Biochemist: The target is Mediator of RNA polymerase II transcription subunit 6.

Target sequence: MAAVDIRDNLLGISWVDSSWIPILNSGSVLDYFSERSNPFYDRTCNNEVVKMQRLTLEHLNQMVGVEYILLHAQEPILFIIRKQQRQSPTQVIPLADYYIIAGVIYQAPDLGSVINSRVVSVLTFFKH

Starting minibinder: SSMEEKEAQMRELEAVARELGKENGPELAFFLRRVVRELREVQREEGENNAELIRQLVEVFETALRVVEREAREAEEEAAAQ

Backbone model:
Amino acid sequence: MAAVDIRDNLLGISWVDSSWIPILNSGSVLDYFSERSNPFYDRTCNNEVVKMQRLTLEHLNQMVGVEYILLHAQEPILFIIRKQQRQSPTQVIPLADYYIIAGVIYQAPDLGSVINSRVVSVLTFFKH
Amino acid sequence: SSMEEKEAQMRELEAVARELGKENGPELAFFLRRVVRELREVQREEGENNAELIRQLVEVFETALRVVEREAREAEEEAAAQ
């Protein structure tokens, strides 16, 4: 059985590159998320287009398509990234949320976006 | 005040957790339980570093988890009583 189910390693629901942990912050976390081996990152997203053209993330709102944004940060412990479908500068459809806890990334369940919004609201008051 | 707003937001979180726990309790509990577990592992590893931040994060997610788990247990008990 030379090819005994190599897919077992692909069933994991989390990802990490520990070499990034000391440098994670609000300014670096989207670059971290874009790492090639991160299974949650769609390499056809508009963030890749912006990066290749050396544009800023502000240009995302001028494009239609899949993008990733930093939804919330509690540095250095917790980051929440949202994958969303942008239709216009003011219209997006949330697709998925991802939690990064001390560098480890995993996806929230589909209904988690509602509870994540309430979590973010609470955490905003913890910051102040 | 900031404390009154925090308490109001926690009540809103509990209300949403209760509603979602009625419909998707096991899936949400699984996710929230994992978040809490990861945060507590970080808490053990960090010691005093970021201790208050980690405590606050645990408080938020544990609160949501307890509400979702209670809803799941209540639904189970009601079904068993039928």

Structural biologist: Every structure and outcome here is a computed prediction, with no experimental confirmation.

Biochemist: In the binder's first helix, Glu5 lies against the target's Phe125. What does Glu5→Leu do?

Structural biologist: Predicted binding is much weaker, so the starting sequence remains the working design. Leucine still touches Phe125, and the contacts don't explain the loss.

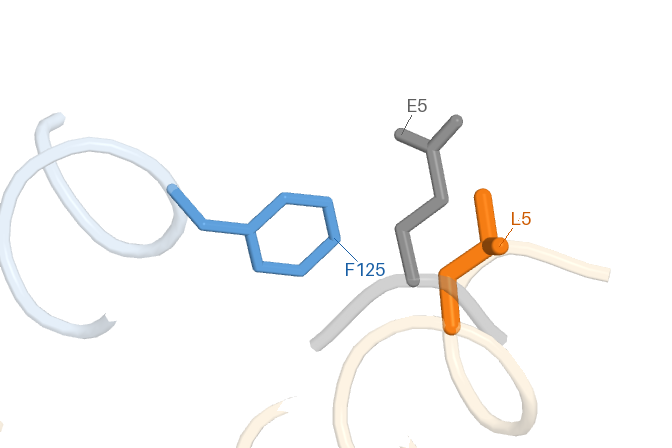
Glu5→Leu beside Phe125 with the binders overlaid, showing the old side chain in gray, the new in orange and the target in blue. These views use one predicted model apiece and draw its polar contacts as dashes; only those that persist from model to model count as bonds in the text.

Biochemist: Phe31, in the second helix, packs against the target's Tyr99, Gln107, Ala108 and Pro109. How about Phe31→Met?

Structural biologist: That is predicted to be strongly deleterious, and the binder has no reliable placement. A flexible methionine probably can't replace the broad, rigid ring on this patch.

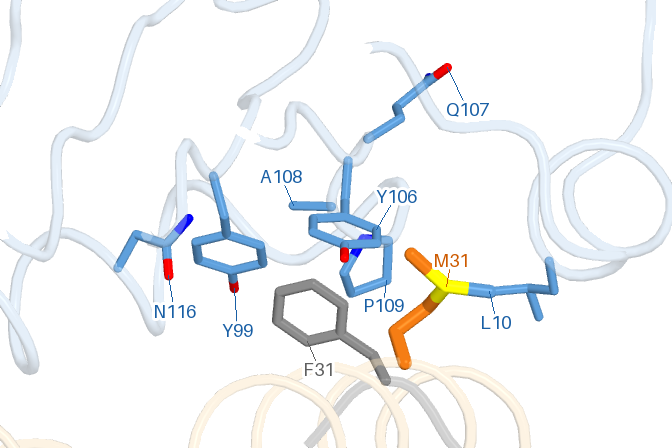
Phe31→Met with the target's Tyr99, Tyr106, Gln107, Ala108 and Pro109.

Biochemist: One turn along, Val35 touches the target's Ile101. And Val35→Leu?

Structural biologist: Predicted binding is improved, and this becomes the working design. Leucine keeps Ile101 and also reaches the target's Tyr99 and Tyr106. Its extra length likely fills this hydrophobic surface better, although a few contacts elsewhere are lost.

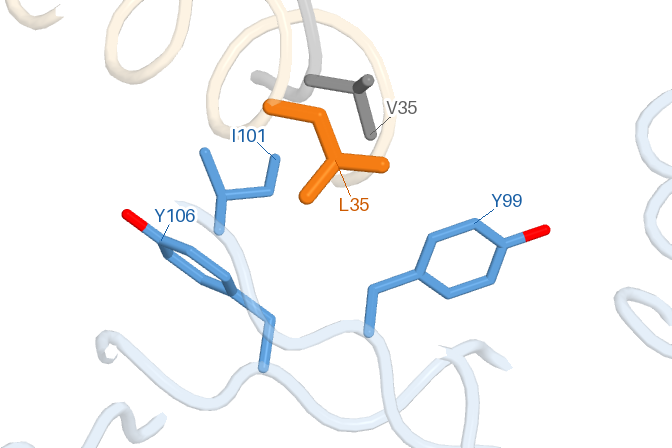
Val35→Leu with the target's Tyr99, Ile101 and Tyr106.

Biochemist: Gln9 hydrogen-bonds to the target's Arg118 and rests on Ser121, Val122 and Phe125. Ala64, in the third helix, only grazes the target's Ile115. What comes of Gln9→Lys with Ala64→Leu?

Structural biologist: The pair is predicted to be beneficial, and both carry forward. Lys9 hydrogen-bonds to Ser121, while Leu64 packs against Ile115. Either the polar bond or the added hydrophobic bulk could be responsible.

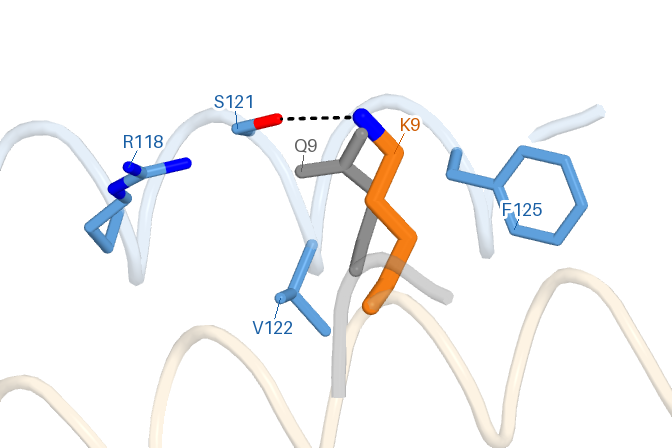
Gln9→Lys with the target's Arg118, Ser121, Val122 and Phe125.

Biochemist: Lys6 lies on the target's Phe125 and Phe126, and Glu27 on its Pro109. What about Lys6→Arg plus Glu27→Asp?

Structural biologist: Predicted binding is essentially unchanged, so neither is kept. Arg6 touches both rings, and Asp27 trades Pro109 for the target's Leu11. Both swaps preserve charge, which may be why they are tolerated.

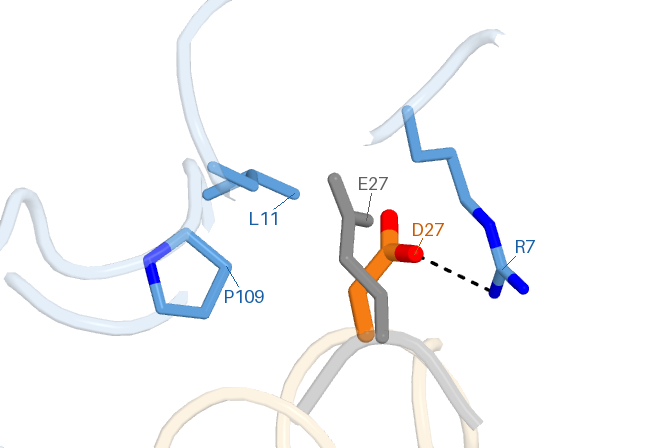
Glu27→Asp with the target's Arg7, Leu11 and Pro109.

Biochemist: Take Glu5→Lys, Phe30→Tyr and Arg34→Trp. Glu5 touches the target's Phe125, and Phe30 its Gly12. Arg34 packs on the target's Gly12 and Tyr106 and hydrogen-bonds to that glycine's backbone.

Structural biologist: This mutant's predicted binding is greatly reduced. Lys5 stays on Phe125, Tyr30 just brushes the target's Asp8, and Trp34 lies on its Ile101 and Tyr106. Losing the backbone bond may matter, but any of the swaps could contribute.

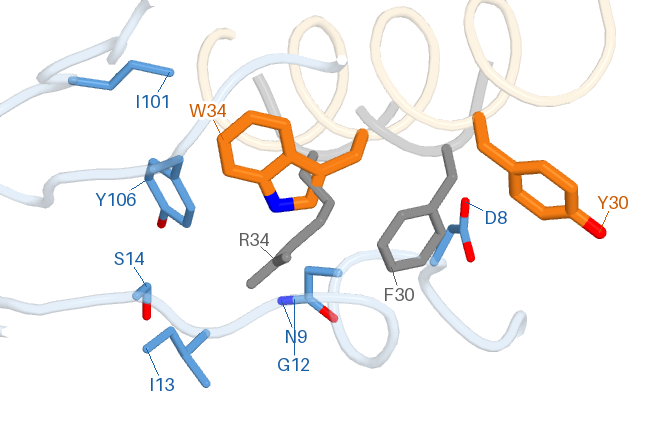
Arg34→Trp and Phe30→Tyr with the target's Asp8, Gly12, Ile101 and Tyr106.

Biochemist: Met3 has no consistent partner, while Leu57 in the third helix meets the target's Ile77, Leu78 and Leu123. How do Met3→Ala and Leu57→Ile fare?

Structural biologist: They give weaker predicted binding. Ala3 has no steady contact either, and Ile57 exchanges Leu123 for the target's Gln74. Branching nearer the backbone may fit this hydrophobic site less well, though an indirect effect of Ala3 is possible.

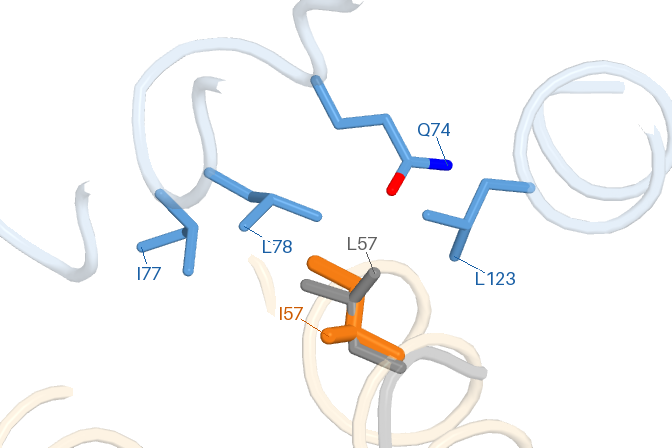
Leu57→Ile with the target's Gln74, Ile77, Leu78 and Leu123.

Biochemist: Ser2 skims the target's Phe125, Glu12 forms a salt bridge with its Arg118, and Leu64 sits on its Ile115. What happens with Ser2→Ala, Glu12→Asp and Leu64→Phe?

Structural biologist: Predicted binding is far weaker. Ala2 still skims Phe125, but Asp12 loses the bridge, probably because it is too short. Phe64 adds the target's Val119, while the binder's Leu13 and Val16 lose contacts, so the ring may also crowd the first helix.

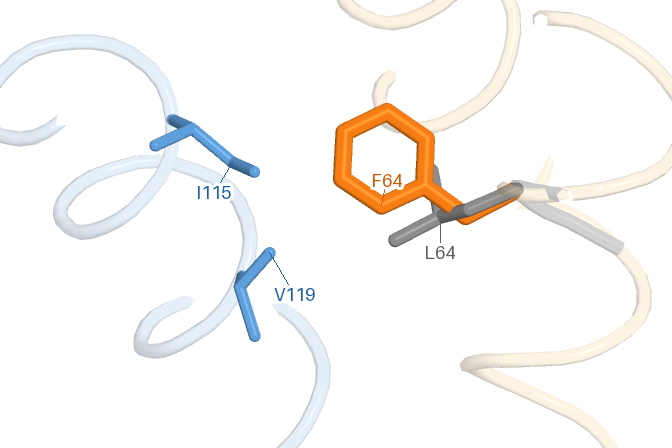
Leu64→Phe with the target's Ile115 and Val119.

Biochemist: Consider Lys9→Glu, Leu13→Ile and Glu38→Val. Lys9 bonds to the target's Ser121, and Leu13 packs against its Arg118, Val119 and Val122. Glu38 covers the target's Ile101, Val104 and Tyr106, hydrogen-bonding to the tyrosine.

Structural biologist: The combination is predicted to be deleterious. Glu9 touches only Phe125, Ile13 only Val122, and Val38 just Ile101 and Tyr106. Lost hydrogen bonds and thinner packing plausibly outweigh a new salt bridge from the binder's Glu19 to Arg118.

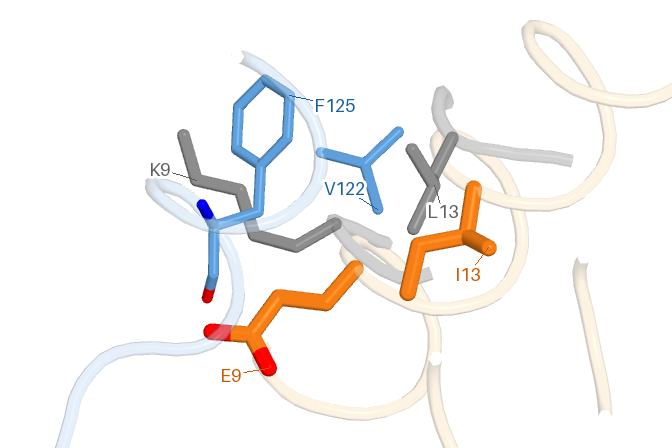
Leu13→Ile and Lys9→Glu beside the target's Val122 and Phe125, with the binders overlaid.

Biochemist: What about Glu12→Gln, Leu13→Lys and Leu35→Ala? Glu12 pairs with the target's Arg118, Leu13 lies on that same helix, and Leu35 covers the target's Tyr99, Ile101 and Tyr106.

Structural biologist: Predicted binding is sharply reduced, with no dependable pose. The swaps remove an acid beside arginine, put a charge against valines and shrink a hydrophobic contact. Each could hurt, and this mutant can't separate them.

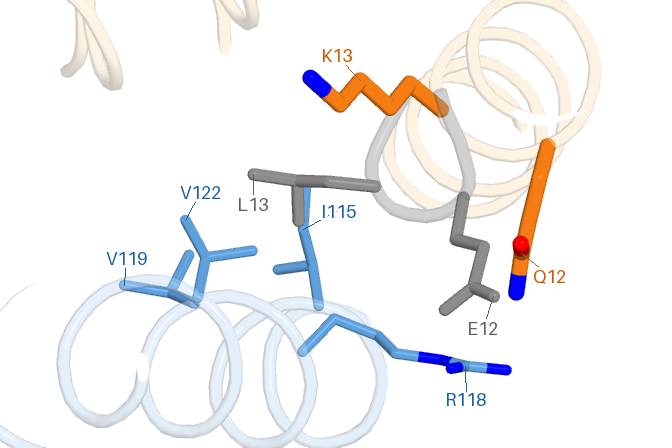
Leu13→Lys and Glu12→Gln overlaid on the working design's pose, with the target's Ile115, Arg118, Val119 and Val122.

Biochemist: Suppose we combine Arg34→Pro with the reversions Leu35→Val and Leu64→Ala. On the target, Arg34 holds the Gly12 backbone and Tyr106, Leu35 the Tyr99, Ile101 and Tyr106 patch, and Leu64 Ile115.

Structural biologist: That is predicted to be highly deleterious. Pro34 retains only Tyr106, Val35 loses Tyr99, and Ala64 has no stable partner. Besides undoing favorable packing, the mutant puts proline inside a helix, where it probably strains the backbone.

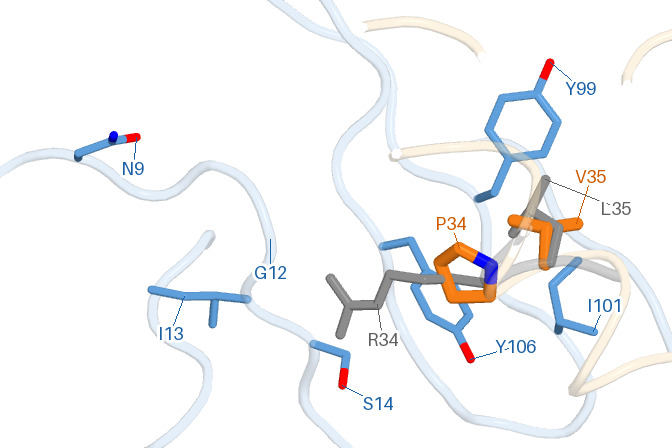
Arg34→Pro and Leu35→Val with the target's Gly12, Tyr99, Ile101 and Tyr106.

Biochemist: Gln56, in the third helix, leans on the target's Phe126. What does Gln56→Asp do?

Structural biologist: It is predicted to be neutral, and the working design stands. Aspartate touches the same ring, suggesting that this contact needs neither glutamine's length nor its amide.

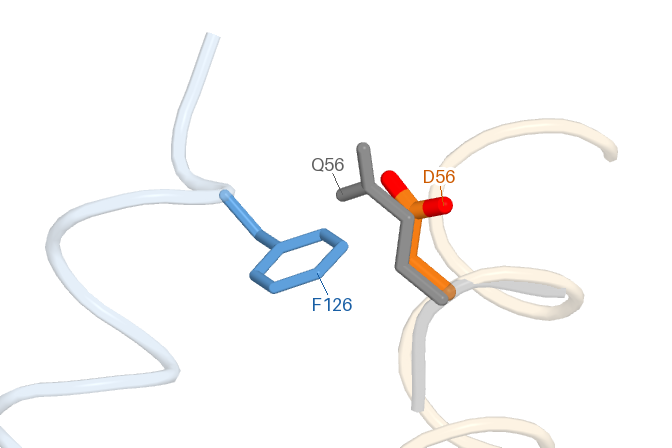
Gln56→Asp with the target's Phe126.

Biochemist: And Glu5→Pro, Leu13→Arg and Phe31→Ile? On the target, Glu5 meets Phe125, Leu13 meets Arg118, Val119 and Val122, and Phe31 spans Tyr99 and the stretch from Tyr106 to Pro109.

Structural biologist: Predicted binding is much weaker, and the binder can't be placed with confidence. Proline may disturb the first helix, and Arg13 would bring positive charge near Arg118. Losing the Phe31 ring could be enough alone, given the methionine result.

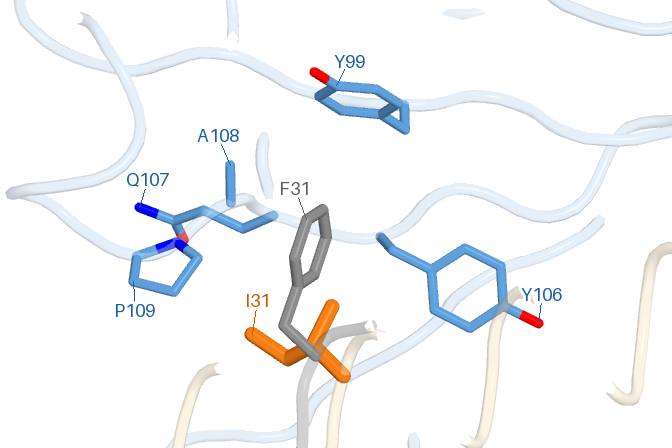
Phe31→Ile overlaid on the working design's pose, with the target's Tyr99 and Tyr106 through Pro109.

Biochemist: Glu12 makes that salt bridge to the target's Arg118. How does Glu12→Ile fare by itself?

Structural biologist: Predicted binding is greatly reduced, and no trustworthy pose emerges. This isolates position 12. Together with the aspartate and glutamine mutants, it suggests that both glutamate's charge and its reach matter.

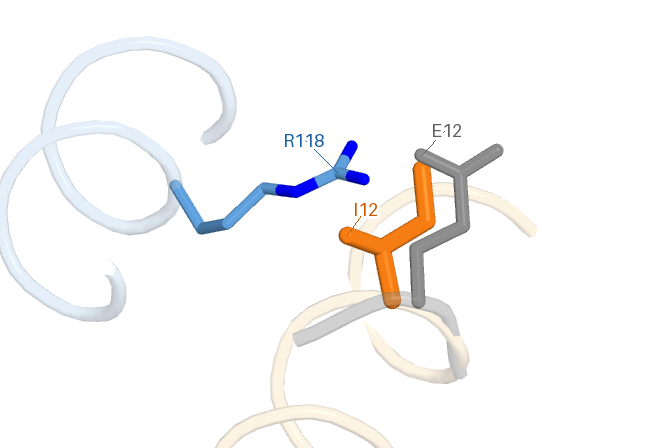
Glu12→Ile overlaid on the working design's pose, with the target's Arg118.

Biochemist: Lys6 rests on the target's Phe125 and Phe126, and Phe61 on its Tyr99 and Val119. What follows from Lys6→Glu with Phe61→Tyr?

Structural biologist: Much weaker predicted binding. Glu6 keeps both rings, while Tyr61 loses Val119. The hydroxyl may be unwelcome in hydrophobic surroundings, or the aromatic rings may prefer a positive neighbor at position 6.

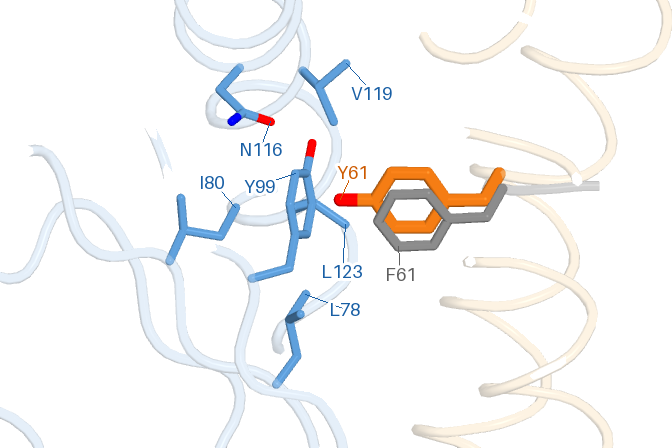
Phe61→Tyr with the target's Leu78, Tyr99, Val119 and Leu123.

Biochemist: Now Leu20→Ala, Glu38→Arg and Asn50→Tyr. Leu20 touches the target's Leu111 and Ile115. Glu38 bonds to its Tyr106 while packing there and on Ile101 and Val104. Asn50, in a loop, meets the target's Pro76 and Ile77.

Structural biologist: Predicted binding is stronger, and all three join the working design. Ala20 keeps only Ile115. Arg38 retains the packing and hydrogen-bonds to the target's backbone at Ile101 and Ala102, whose carbonyls would suit its guanidinium group. Tyr50 offers Pro76 and Ile77 a broader surface. Those two swaps are plausible sources of the gain, but neither is isolated.

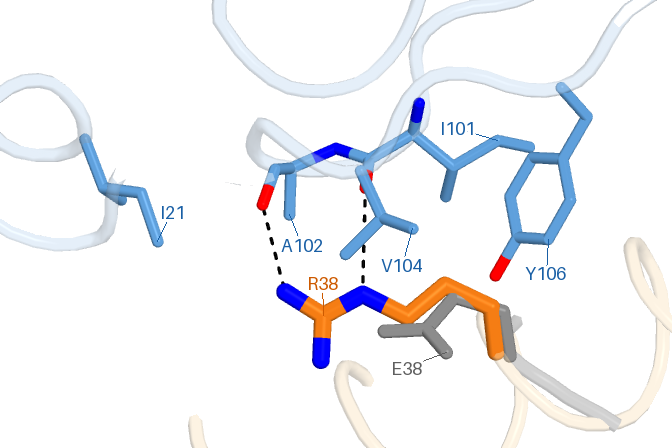
Glu38→Arg with the target's Ile101, Ala102, Val104 and Tyr106.

Biochemist: Glu27 touches the target's Pro109, and Gln56 its Phe126. What about Glu27→Ile with Gln56→Asp?

Structural biologist: Predicted binding is about the same, so neither is adopted. Both residues keep their partners, which fits the earlier tolerance at these positions.

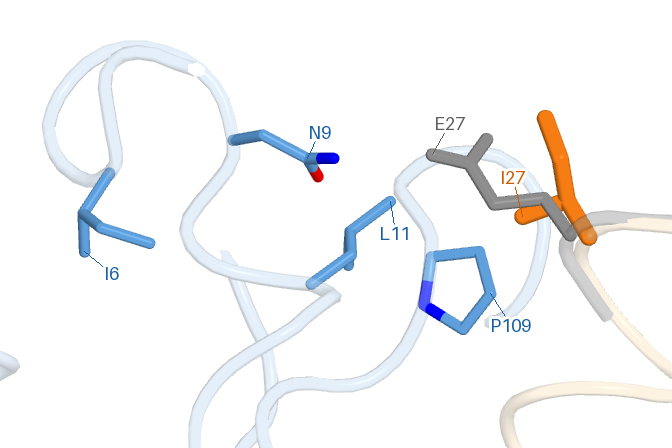
Glu27→Ile with the target's Ile6, Asn9, Leu11 and Pro109.

Biochemist: Which design is best overall?

Structural biologist: The working design, carrying Gln9→Lys, Leu20→Ala, Val35→Leu, Glu38→Arg, Asn50→Tyr and Ala64→Leu. Its predicted binding is far stronger than the starting design's, and its interface is modelled with confidence.

Final sequence: SSMEEKEAKMRELEAVAREAGKENGPELAFFLRRLVRRLREVQREEGENYAELIRQLVEVFETLLRVVEREAREAEEEAAAQ

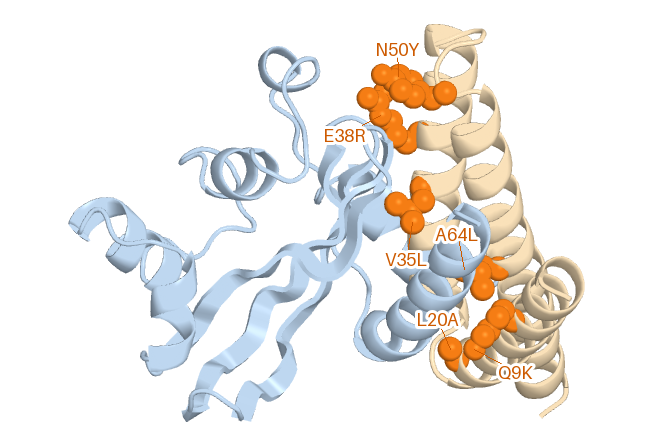
The final complex, with the target pale blue, the binder pale orange and side chains that differ from the start as orange spheres.

Biochemist: So what does this target want from a binder?

Structural biologist: The predictions favor hydrophobic packing from all three helices, supported by well-placed polar groups. The clearest evidence, from single swaps, is for aromatic Phe31 and the longer Leu35 on the target's Tyr99 and Tyr106 patch, and for Glu12, presumably to pair with its Arg118. Glu5 is also preferred over leucine, for reasons that remain unclear.

Combined swaps suggest keeping Leu13, Leu57 and Phe61 against the target's hydrophobic residues, including Leu78, Val119, Val122 and Leu123. They also favor Arg34 and Arg38 for bonds to the target's backbone, Lys9 for its Ser121, and Tyr50 over its Pro76 and Ile77. Leu64 arrives with a gain, though it makes no steady contact in the final model. Positions 27 and 56 look permissive.

The predictions discourage removing the ring at 31 or shortening or neutralizing the acid at 12. More tentatively, they argue against positive charge at 13, a hydroxyl at 61, proline within the helices and isoleucine in place of the well-fitted leucines.